Target, a sporulation protein from Butyricicoccus: MGDPTVELDGNRSVVITGRCAITLYSETEMRVRCGGLTVRVSGDGLELRTLDEAELSIVGLIAEVGFLTGEG

Starting antibody Fv: VH: EVQLQESGPSLVKPSQTLSLTCSVTGDSSDDTWWNWIRKFPGNKLEYMGYINYGGITIYNPSLKSRISITRDTSKNQYYLQLNSVTTEDTATYYCARFDVDSKMDYWGQGTTLTVSS VL: DVLMTQTPLSLPVSLGDQASISCRSSQSLVSERGNNKLEWYLQKPGQSPKLLIYKASNRASGVPDRFSGSGSGTDFTLKISRVEAEDLGVYYCFQKRFLSRTFGAGTKLELK

Here is the predicted structure of the unmutated complex.
């Protein structure tokens, strides 16, 4: 498994690949931890569409995609 | 090598709660999913749900009012609870870990649970 | 919900025959990344299910070359080029495209 990737299709879909785990799951915010990096997706009506061991996808009205590192 | 083993009672009465334990040895990766699957008489398989290391659960919608999957990471154990059982819940219950890339899977041997008065 | 239809439900064979098992889903199993989220499992008598094929066409670790998977979207096929006694059992397709992960009803591969 290579490094995680984050791919946006406009503001309606994001696909995150790699060995990652969801750590927060709601209609307005999702967080996905990939090693030492956490991908934060915020928006409205967020929904998981695909989830398996190698990829996950989030659909909805996406307002922000960001990265949370330990101290920074 | 990862090894999984299901344990719990073999008989439960209707309306009670089914409780099973999956004990895992050989791997403690914090990136993996721990799944529950059951096989009914007649060889039908049903995916029940999973839990990840962070405690996030995803359940089969047909079960979500009755199912709970939990874990104790200090014991490397994963638990299945199914409330308000009926005879239709009689099945062989498996825990399983699916590997990243799906090149390999690990299943317990299964434990048969009968729901009968 | 996704319906998974396997045909046939029973497949009697002689050893050495080619076998072909079909799985059809009510919805496309292609993920946002273009992967077919379809797996094939075999459960031999007295054993737990074991993964044979993932992403529709990739053989799992230790699976012999006589097993091949094909198909895309809603129609998938598992082929066994020369059936051996160890191949007997029940074959299941399994979709992971949607959170309501679903097995097909199974195809029993058995001797004539």
């Amino acid at each position: 498994m290579g490094d995680p990737t984050v791919e946006l299709d406009g503001n309606r879909s994001v696909v995150i690949t790699g060995r990652c785990a969801i750590t927060l799951y709601s209609e307005t915010e999702m967080r996905v931890r990939c090693g030492g990096l956490t991908v934060r997706v915020s928006g409205d009506g967020l929904e998981l569409r695909t989830l398996d061991e190698a990829e996950l996808s989030i659909v909805g009205l996406i307002a922000e995609v960001g990265f949370l590192t330990g101290e920074g | 090598e990862v090894q999984l083993q299901e344990s719990g009672p073999s008989l439960v009465k209707p309306s009670q709660t089914l409780s099973l334990t999956c004990s895992v040895t050989g791997d403690s990766s914090d990136d993996t999913w721990w799944n529950w699957i059951r096989k009914f008489p007649g060889n039908k398989l049903e995916y029940m749900g999973y839990i990840n290391y962070g405690g996030i659960t995803i359940y089969n919608p047909s079960l979500k009012s009755r199912i709970s999957i939990t874990r104790d990471t200090s014991k490397n154990q994963y638990y299945l609870q199914l409330n308000s059982v009926t005879t239709e819940d009689t099945a062989t219950y498996y825990c399983a870990r699916f590997d990243v890339d799906s090149k390999m899977d690990y299943w317990g041997q299964g434990t048969t649970l009968t729901v009968s008065s | 919900d996704v319906l998974m239809t396997q045909t046939p439900l029973s497949l009697p064979v002689s050893l050495g025959d080619q076998a072909s098992i079909s799985c059809r889903s009510s919805q496309s199993l292609v993920s946002e990344r273009g992967n077919n989220k379809l797996e094939w499992y075999l459960q031999k008598p007295g054993q737990s299910p074991k993964l044979l094929i993932y992403k529709a066409s990739n053989r799992a670790s230790g699976v012999p070359d006589r097993f091949s998977g094909s198909g895309s979207g809603t129609d998938f096929t598992l082929k066994i080029s020369r059936v051996e006694a160890e191949d007997l059992g029940v074959y299941y397709c399994f979709q992971k495209r949607f959170l309501s992960r679903t097995f097909g009803a199974g195809t029993k591969l058995e001797l004539k």

The site lay mostly on the target's strands, where hydrophobic Ile22 and Leu51 were accompanied by acidic Asp52, Glu53 and Glu55 and basic Arg19 and Arg33. Antibody residues carry H: or L: for the heavy or light chain, each numbered sequentially; unprefixed residues belong to the target. All structures and binding outcomes here were computed, with nothing measured.

## Candidate 1: H:Asp30 and H:Val100

H:p.Asp30Tyr + H:p.Val100Ile left predicted binding about the same as the starting design's. In CDR-H1, H:Tyr30 replaced a salt bridge to Arg33 with packing against Arg33 and Gly35 and a hydrogen bond to the Gly35 backbone. In CDR-H3, H:Ile100 reached beyond Arg19 to Gly18, Glu53 and Ala54. Neither change was kept.

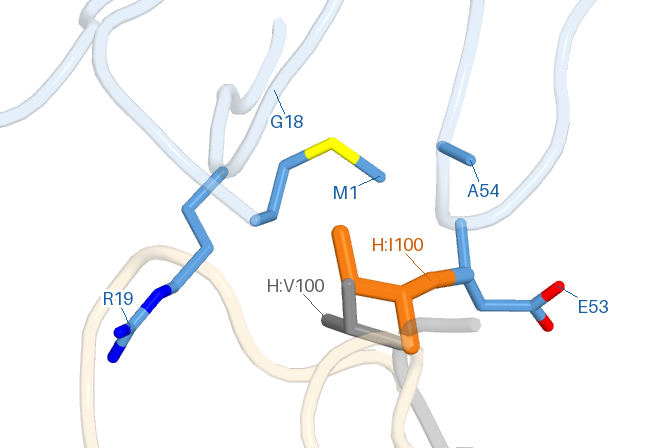
H:p.Val100Ile near Gly18, Arg19, Glu53 and Ala54, with the old side chain gray, the new one orange and target residues blue. Here and below, any dashes link polar atoms that lie close in one sampled model; the text counts only contacts that most of the models share.

## Candidate 2: H:Phe98

H:p.Phe98Tyr was computed to be neutral and was set aside. Either ring rested against Glu53 from CDR-H3. H:Asp101 gained a salt bridge to Arg19 while H:Val100 lost contact with that arginine, possibly an even trade.

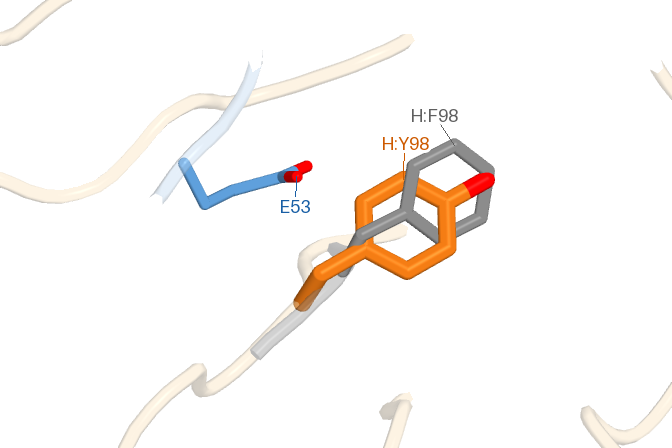
H:p.Phe98Tyr beside Glu53.

## Candidate 3: L:Arg97

With L:p.Arg97Pro, predicted binding was weaker. This CDR-L3 arginine had hydrogen-bonded to Thr50 and the Arg49 backbone. Proline cannot donate hydrogen bonds and restricts the loop, which may explain the result, but the variant could not be placed reliably on the target. Arginine stayed.

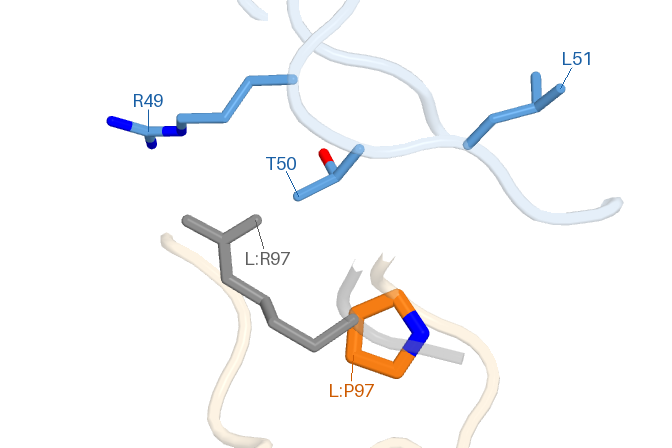
L:p.Arg97Pro with Arg49, Thr50 and Leu51.

## Candidate 4: H:Val100

On its own, H:p.Val100Ile made no appreciable difference to predicted binding. The slightly longer side chain leaned on Glu53 instead of Arg19, apparently exchanging one contact for a comparable one. Valine was retained.

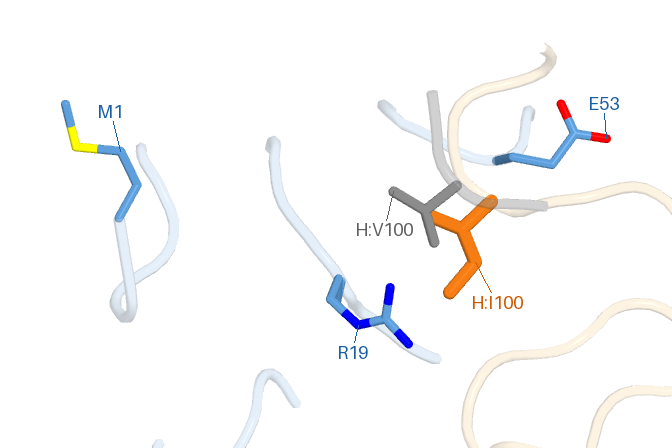
H:p.Val100Ile with Met1, Arg19 and Glu53.

## Candidate 5: H:Asp31 and H:Phe98

H:p.Asp31His + H:p.Phe98His was expected to leave affinity unchanged. In CDR-H1, H:Asp31 had packed and formed a salt bridge with Arg19, which histidine only grazed; H:Val100 also lost Arg19. H:His98 replaced packing on Glu53 with a hydrogen bond, perhaps compensating. The pair was dropped.

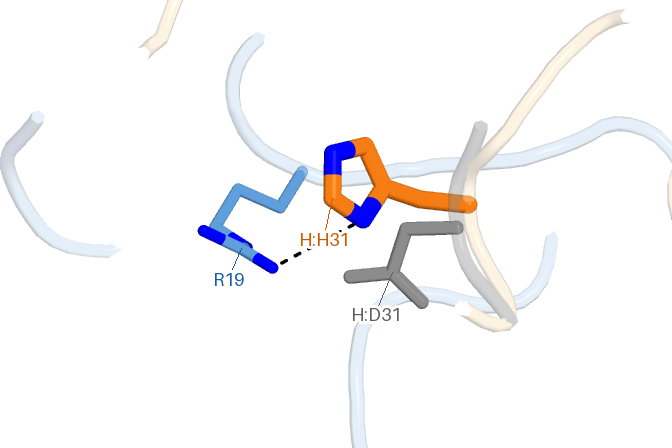
H:p.Asp31His beside Arg19.

## Candidate 6: H:Ile56 and L:Lys96

H:p.Ile56Leu + L:p.Lys96Tyr was computed to be unfavorable and was discarded. H:Ile56 in CDR-H2 had lain against Ile22 and Thr23, while L:Lys96 in CDR-L3 had packed on Asp52 and formed a salt bridge with Glu53. Removing a positive charge beside these acids was a plausible cause, but the modelled pose was uncertain and neither change was tried alone.

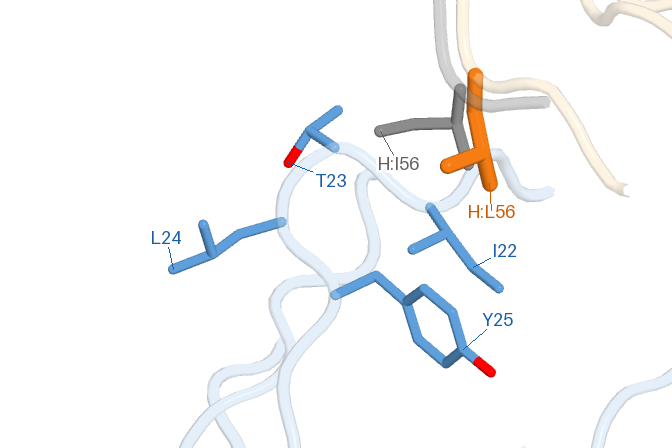
H:p.Ile56Leu with Ile22, Thr23, Leu24 and Tyr25.

## Candidate 7: H:Tyr53

Predicted binding held steady with H:p.Tyr53Phe. Without its hydroxyl, this CDR-H2 ring lost the hydrogen bond to target Arg33 but still lay against it and also touched Ala21. Packing of H:Val100 on Arg19 and L:Lys37 on Asp52 disappeared. The hydroxyl seemed dispensable, though the change was not adopted.

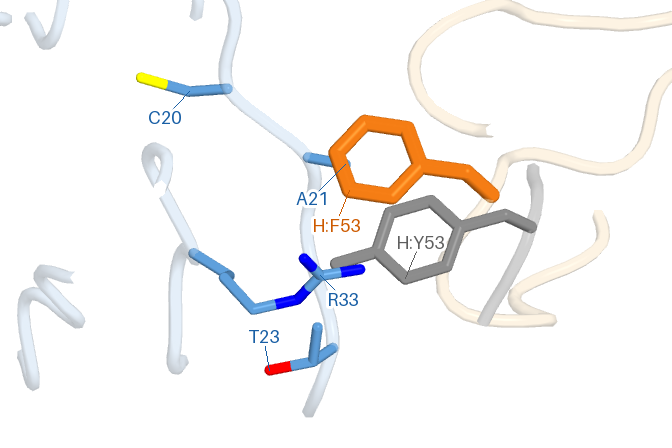
H:p.Tyr53Phe with Cys20, Ala21, Thr23 and Arg33.

## Candidate 8: H:Thr32

H:p.Thr32Ser was neutral for predicted affinity. The CDR-H1 threonine had only brushed Arg19, and serine made no lasting contact. H:Tyr53 and H:Val100 stopped packing on Arg33 and Arg19, respectively, at no evident cost. The starting design remained the best design so far.

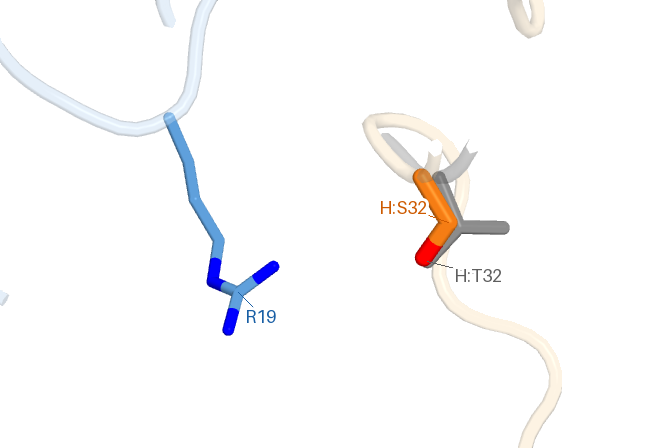
H:p.Thr32Ser near Arg19.

## Candidate 9: H:Asn52 and L:Leu99

H:p.Asn52Leu + L:p.Leu99Pro was expected to enhance affinity. In CDR-H2, a hydrogen bond to the Ile22 backbone gave way to leucine packing against that residue. In CDR-L3, proline kept the contacts with Leu48 and Leu51 and added Arg49. Better nonpolar fit or a stiffer loop might have helped, but the two contributions could not be separated. This became the best design so far.

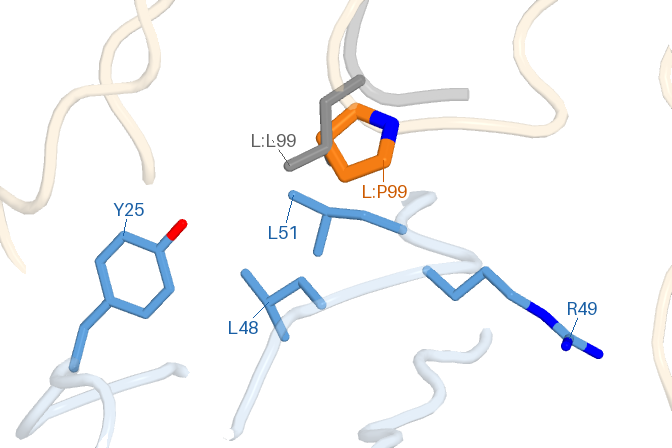
L:p.Leu99Pro with Tyr25, Leu48, Arg49 and Leu51.

## Candidate 10: H:Phe98

On this new background, H:p.Phe98Tyr gave stronger predicted binding and was carried forward. Phenylalanine now scarcely reached Glu53, whereas tyrosine packed against it, and H:Asp101 again gained a salt bridge to Arg19. Unlike in candidate 2, the change restored a faded contact and sacrificed none, which may be why it helped here.

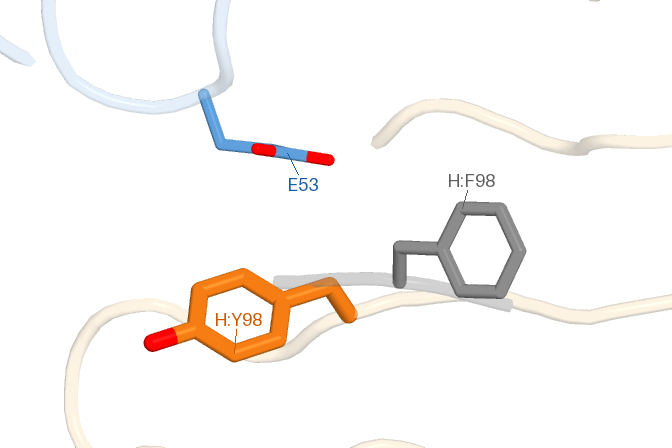
H:p.Phe98Tyr next to Glu53.

## Candidate 11: H:Tyr53

H:p.Tyr53Asn was computed to be favorable and joined the best design so far. Asparagine gave up the ring's packing and hydrogen bond with target Arg33, kept Ala21, and hydrogen-bonded to the Cys20 backbone. The H:Asp31 backbone also gained a hydrogen bond to Arg19. A small polar side chain may have let the heavy chain settle against this target loop.

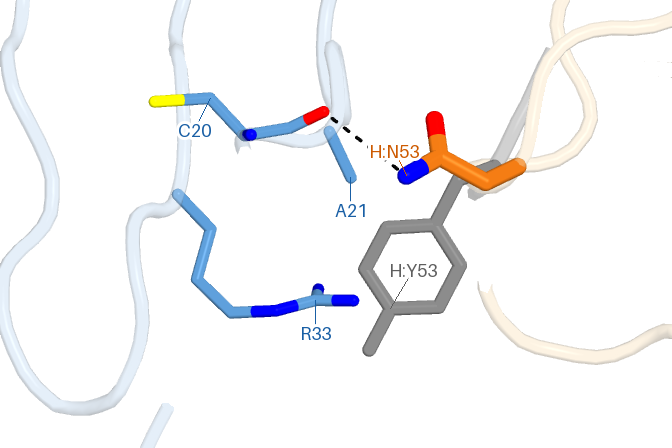
H:p.Tyr53Asn with Cys20, Ala21 and Arg33.

## Candidate 12: H:Leu52 and H:Val100

Predicted binding was much weaker with H:p.Leu52Trp + H:p.Val100Arg. H:Leu52 had by now come to rest on Leu51; tryptophan spread onto Cys20, Ala21 and Ile22 as well. H:Arg100 kept valine's contact with Glu53 and added a hydrogen bond to its backbone. However, H:Asn53 lost Cys20 and Ala21, and H:Asp31 lost its bond to Arg19. Crowding by either larger side chain was possible, and both were rejected.

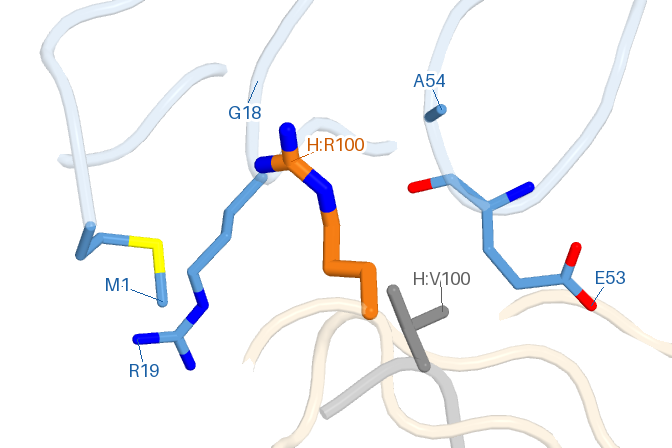
H:p.Val100Arg with Gly18, Arg19, Glu53 and Ala54.

## Candidate 13: H:Leu52

H:p.Leu52Tyr was expected to reduce affinity. The ring added Ala21 and Ile22 to the Leu51 contact, and H:Asn53 gained a backbone-to-backbone hydrogen bond with Ile22. Yet H:Ile58 left Leu51, and L:Glu32 lost a salt bridge to Arg49, though it also escaped repulsion from Glu55. Aromatic bulk here seemed to shift the wider interface, so leucine stayed.

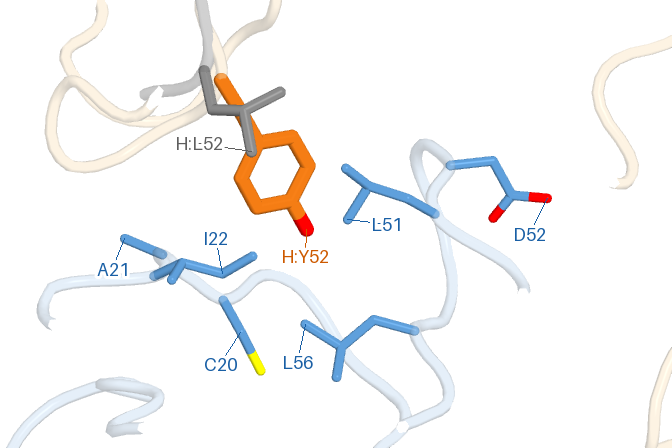
H:p.Leu52Tyr with Cys20, Ala21, Ile22 and Leu51.

## Candidate 14: L:Arg33 and L:Arg101

L:p.Arg33Asn + L:p.Arg101His was computed to be strongly unfavorable and was not kept. In CDR-L1, L:Asn33 retained Val15 and hydrogen-bonded to Glu55, but lost arginine's salt bridge to Glu7 and packing on Thr17. In CDR-L3, L:Arg101 had bonded to the Leu51 backbone and paired with Glu53; histidine merely skimmed Leu51. H:Asp31 also lost its bond to Arg19. Removing positive charge from an acidic surface probably hurt, though each arginine's share was unknown.

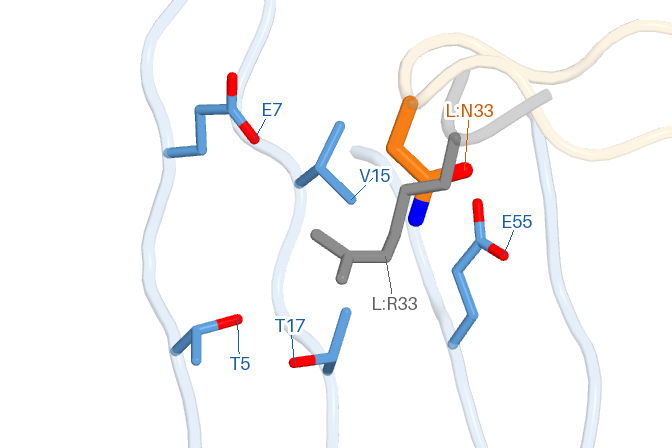
L:p.Arg33Asn with Glu7, Val15, Thr17 and Glu55.

## Candidate 15: L:Glu32

L:p.Glu32Asp made predicted binding far weaker and was rejected. The shorter CDR-L1 acid kept its contacts with Val15, Arg49 and Ser57 and remained near the like-charged Glu55, now with a backbone hydrogen bond to it. It lost the hydrogen bond to Thr50. Elsewhere, L:Arg97 gained a bond to the Arg49 backbone, while L:Phe98 lost Arg49 and H:Asn53 lost Cys20. Glutamate's reach seemed important, though these contacts did not fully explain so large a drop.

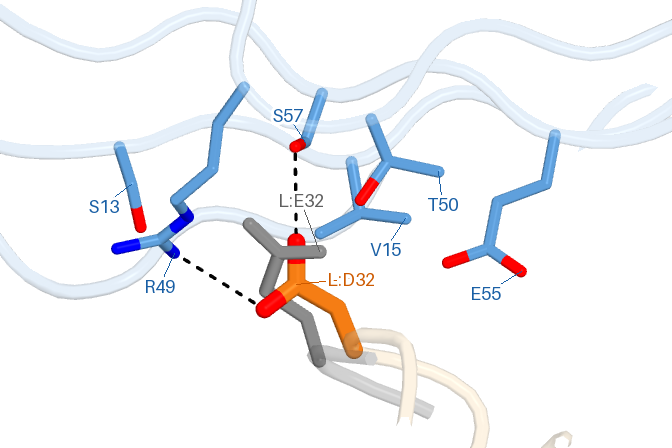
L:p.Glu32Asp with Val15, Arg49, Thr50, Glu55 and Ser57.

## The resulting design

Candidate 11 was the best overall: VH: EVQLQESGPSLVKPSQTLSLTCSVTGDSSDDTWWNWIRKFPGNKLEYMGYILNGGITIYNPSLKSRISITRDTSKNQYYLQLNSVTTEDTATYYCARYDVDSKMDYWGQGTTLTVSS VL: DVLMTQTPLSLPVSLGDQASISCRSSQSLVSERGNNKLEWYLQKPGQSPKLLIYKASNRASGVPDRFSGSGSGTDFTLKISRVEAEDLGVYYCFQKRFPSRTFGAGTKLELK

It carried H:p.Asn52Leu + H:p.Tyr53Asn + H:p.Phe98Tyr + L:p.Leu99Pro. Its predicted binding was much stronger than the starting design's, with moderate confidence in the modelled interface.

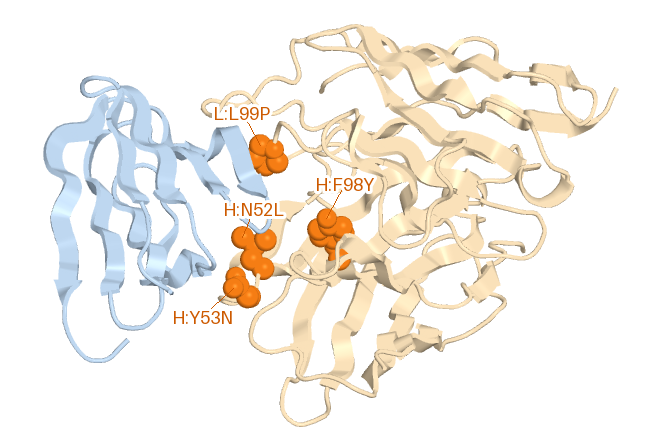
The final complex, with the target pale blue, the binder pale orange and side chains differing from the start as orange spheres.

The predictions favored nonpolar packing around Leu51, supplied by H:Leu52 and L:Pro99 alongside the unvaried H:Trp33, H:Tyr50 and H:Ile58. They also favored small, polar H:Asn53 at the Cys20 backbone and, in this setting, H:Tyr98 against Glu53, accompanied by H:Asp101 pairing with Arg19.

On the light chain, the preferred design met the target's acids with long positive side chains: L:Arg33 at Glu7, L:Lys37 at Asp52 and Glu55, and L:Lys96 and L:Arg101 at Glu53, although none was tested alone. L:Glu32 and L:Arg97 supplied hydrogen bonds to Thr50. The predictions argued against large aromatics in place of H:Leu52, proline in place of L:Arg97, shortening L:Glu32, and stripping positive charge from the loops facing the acidic patch.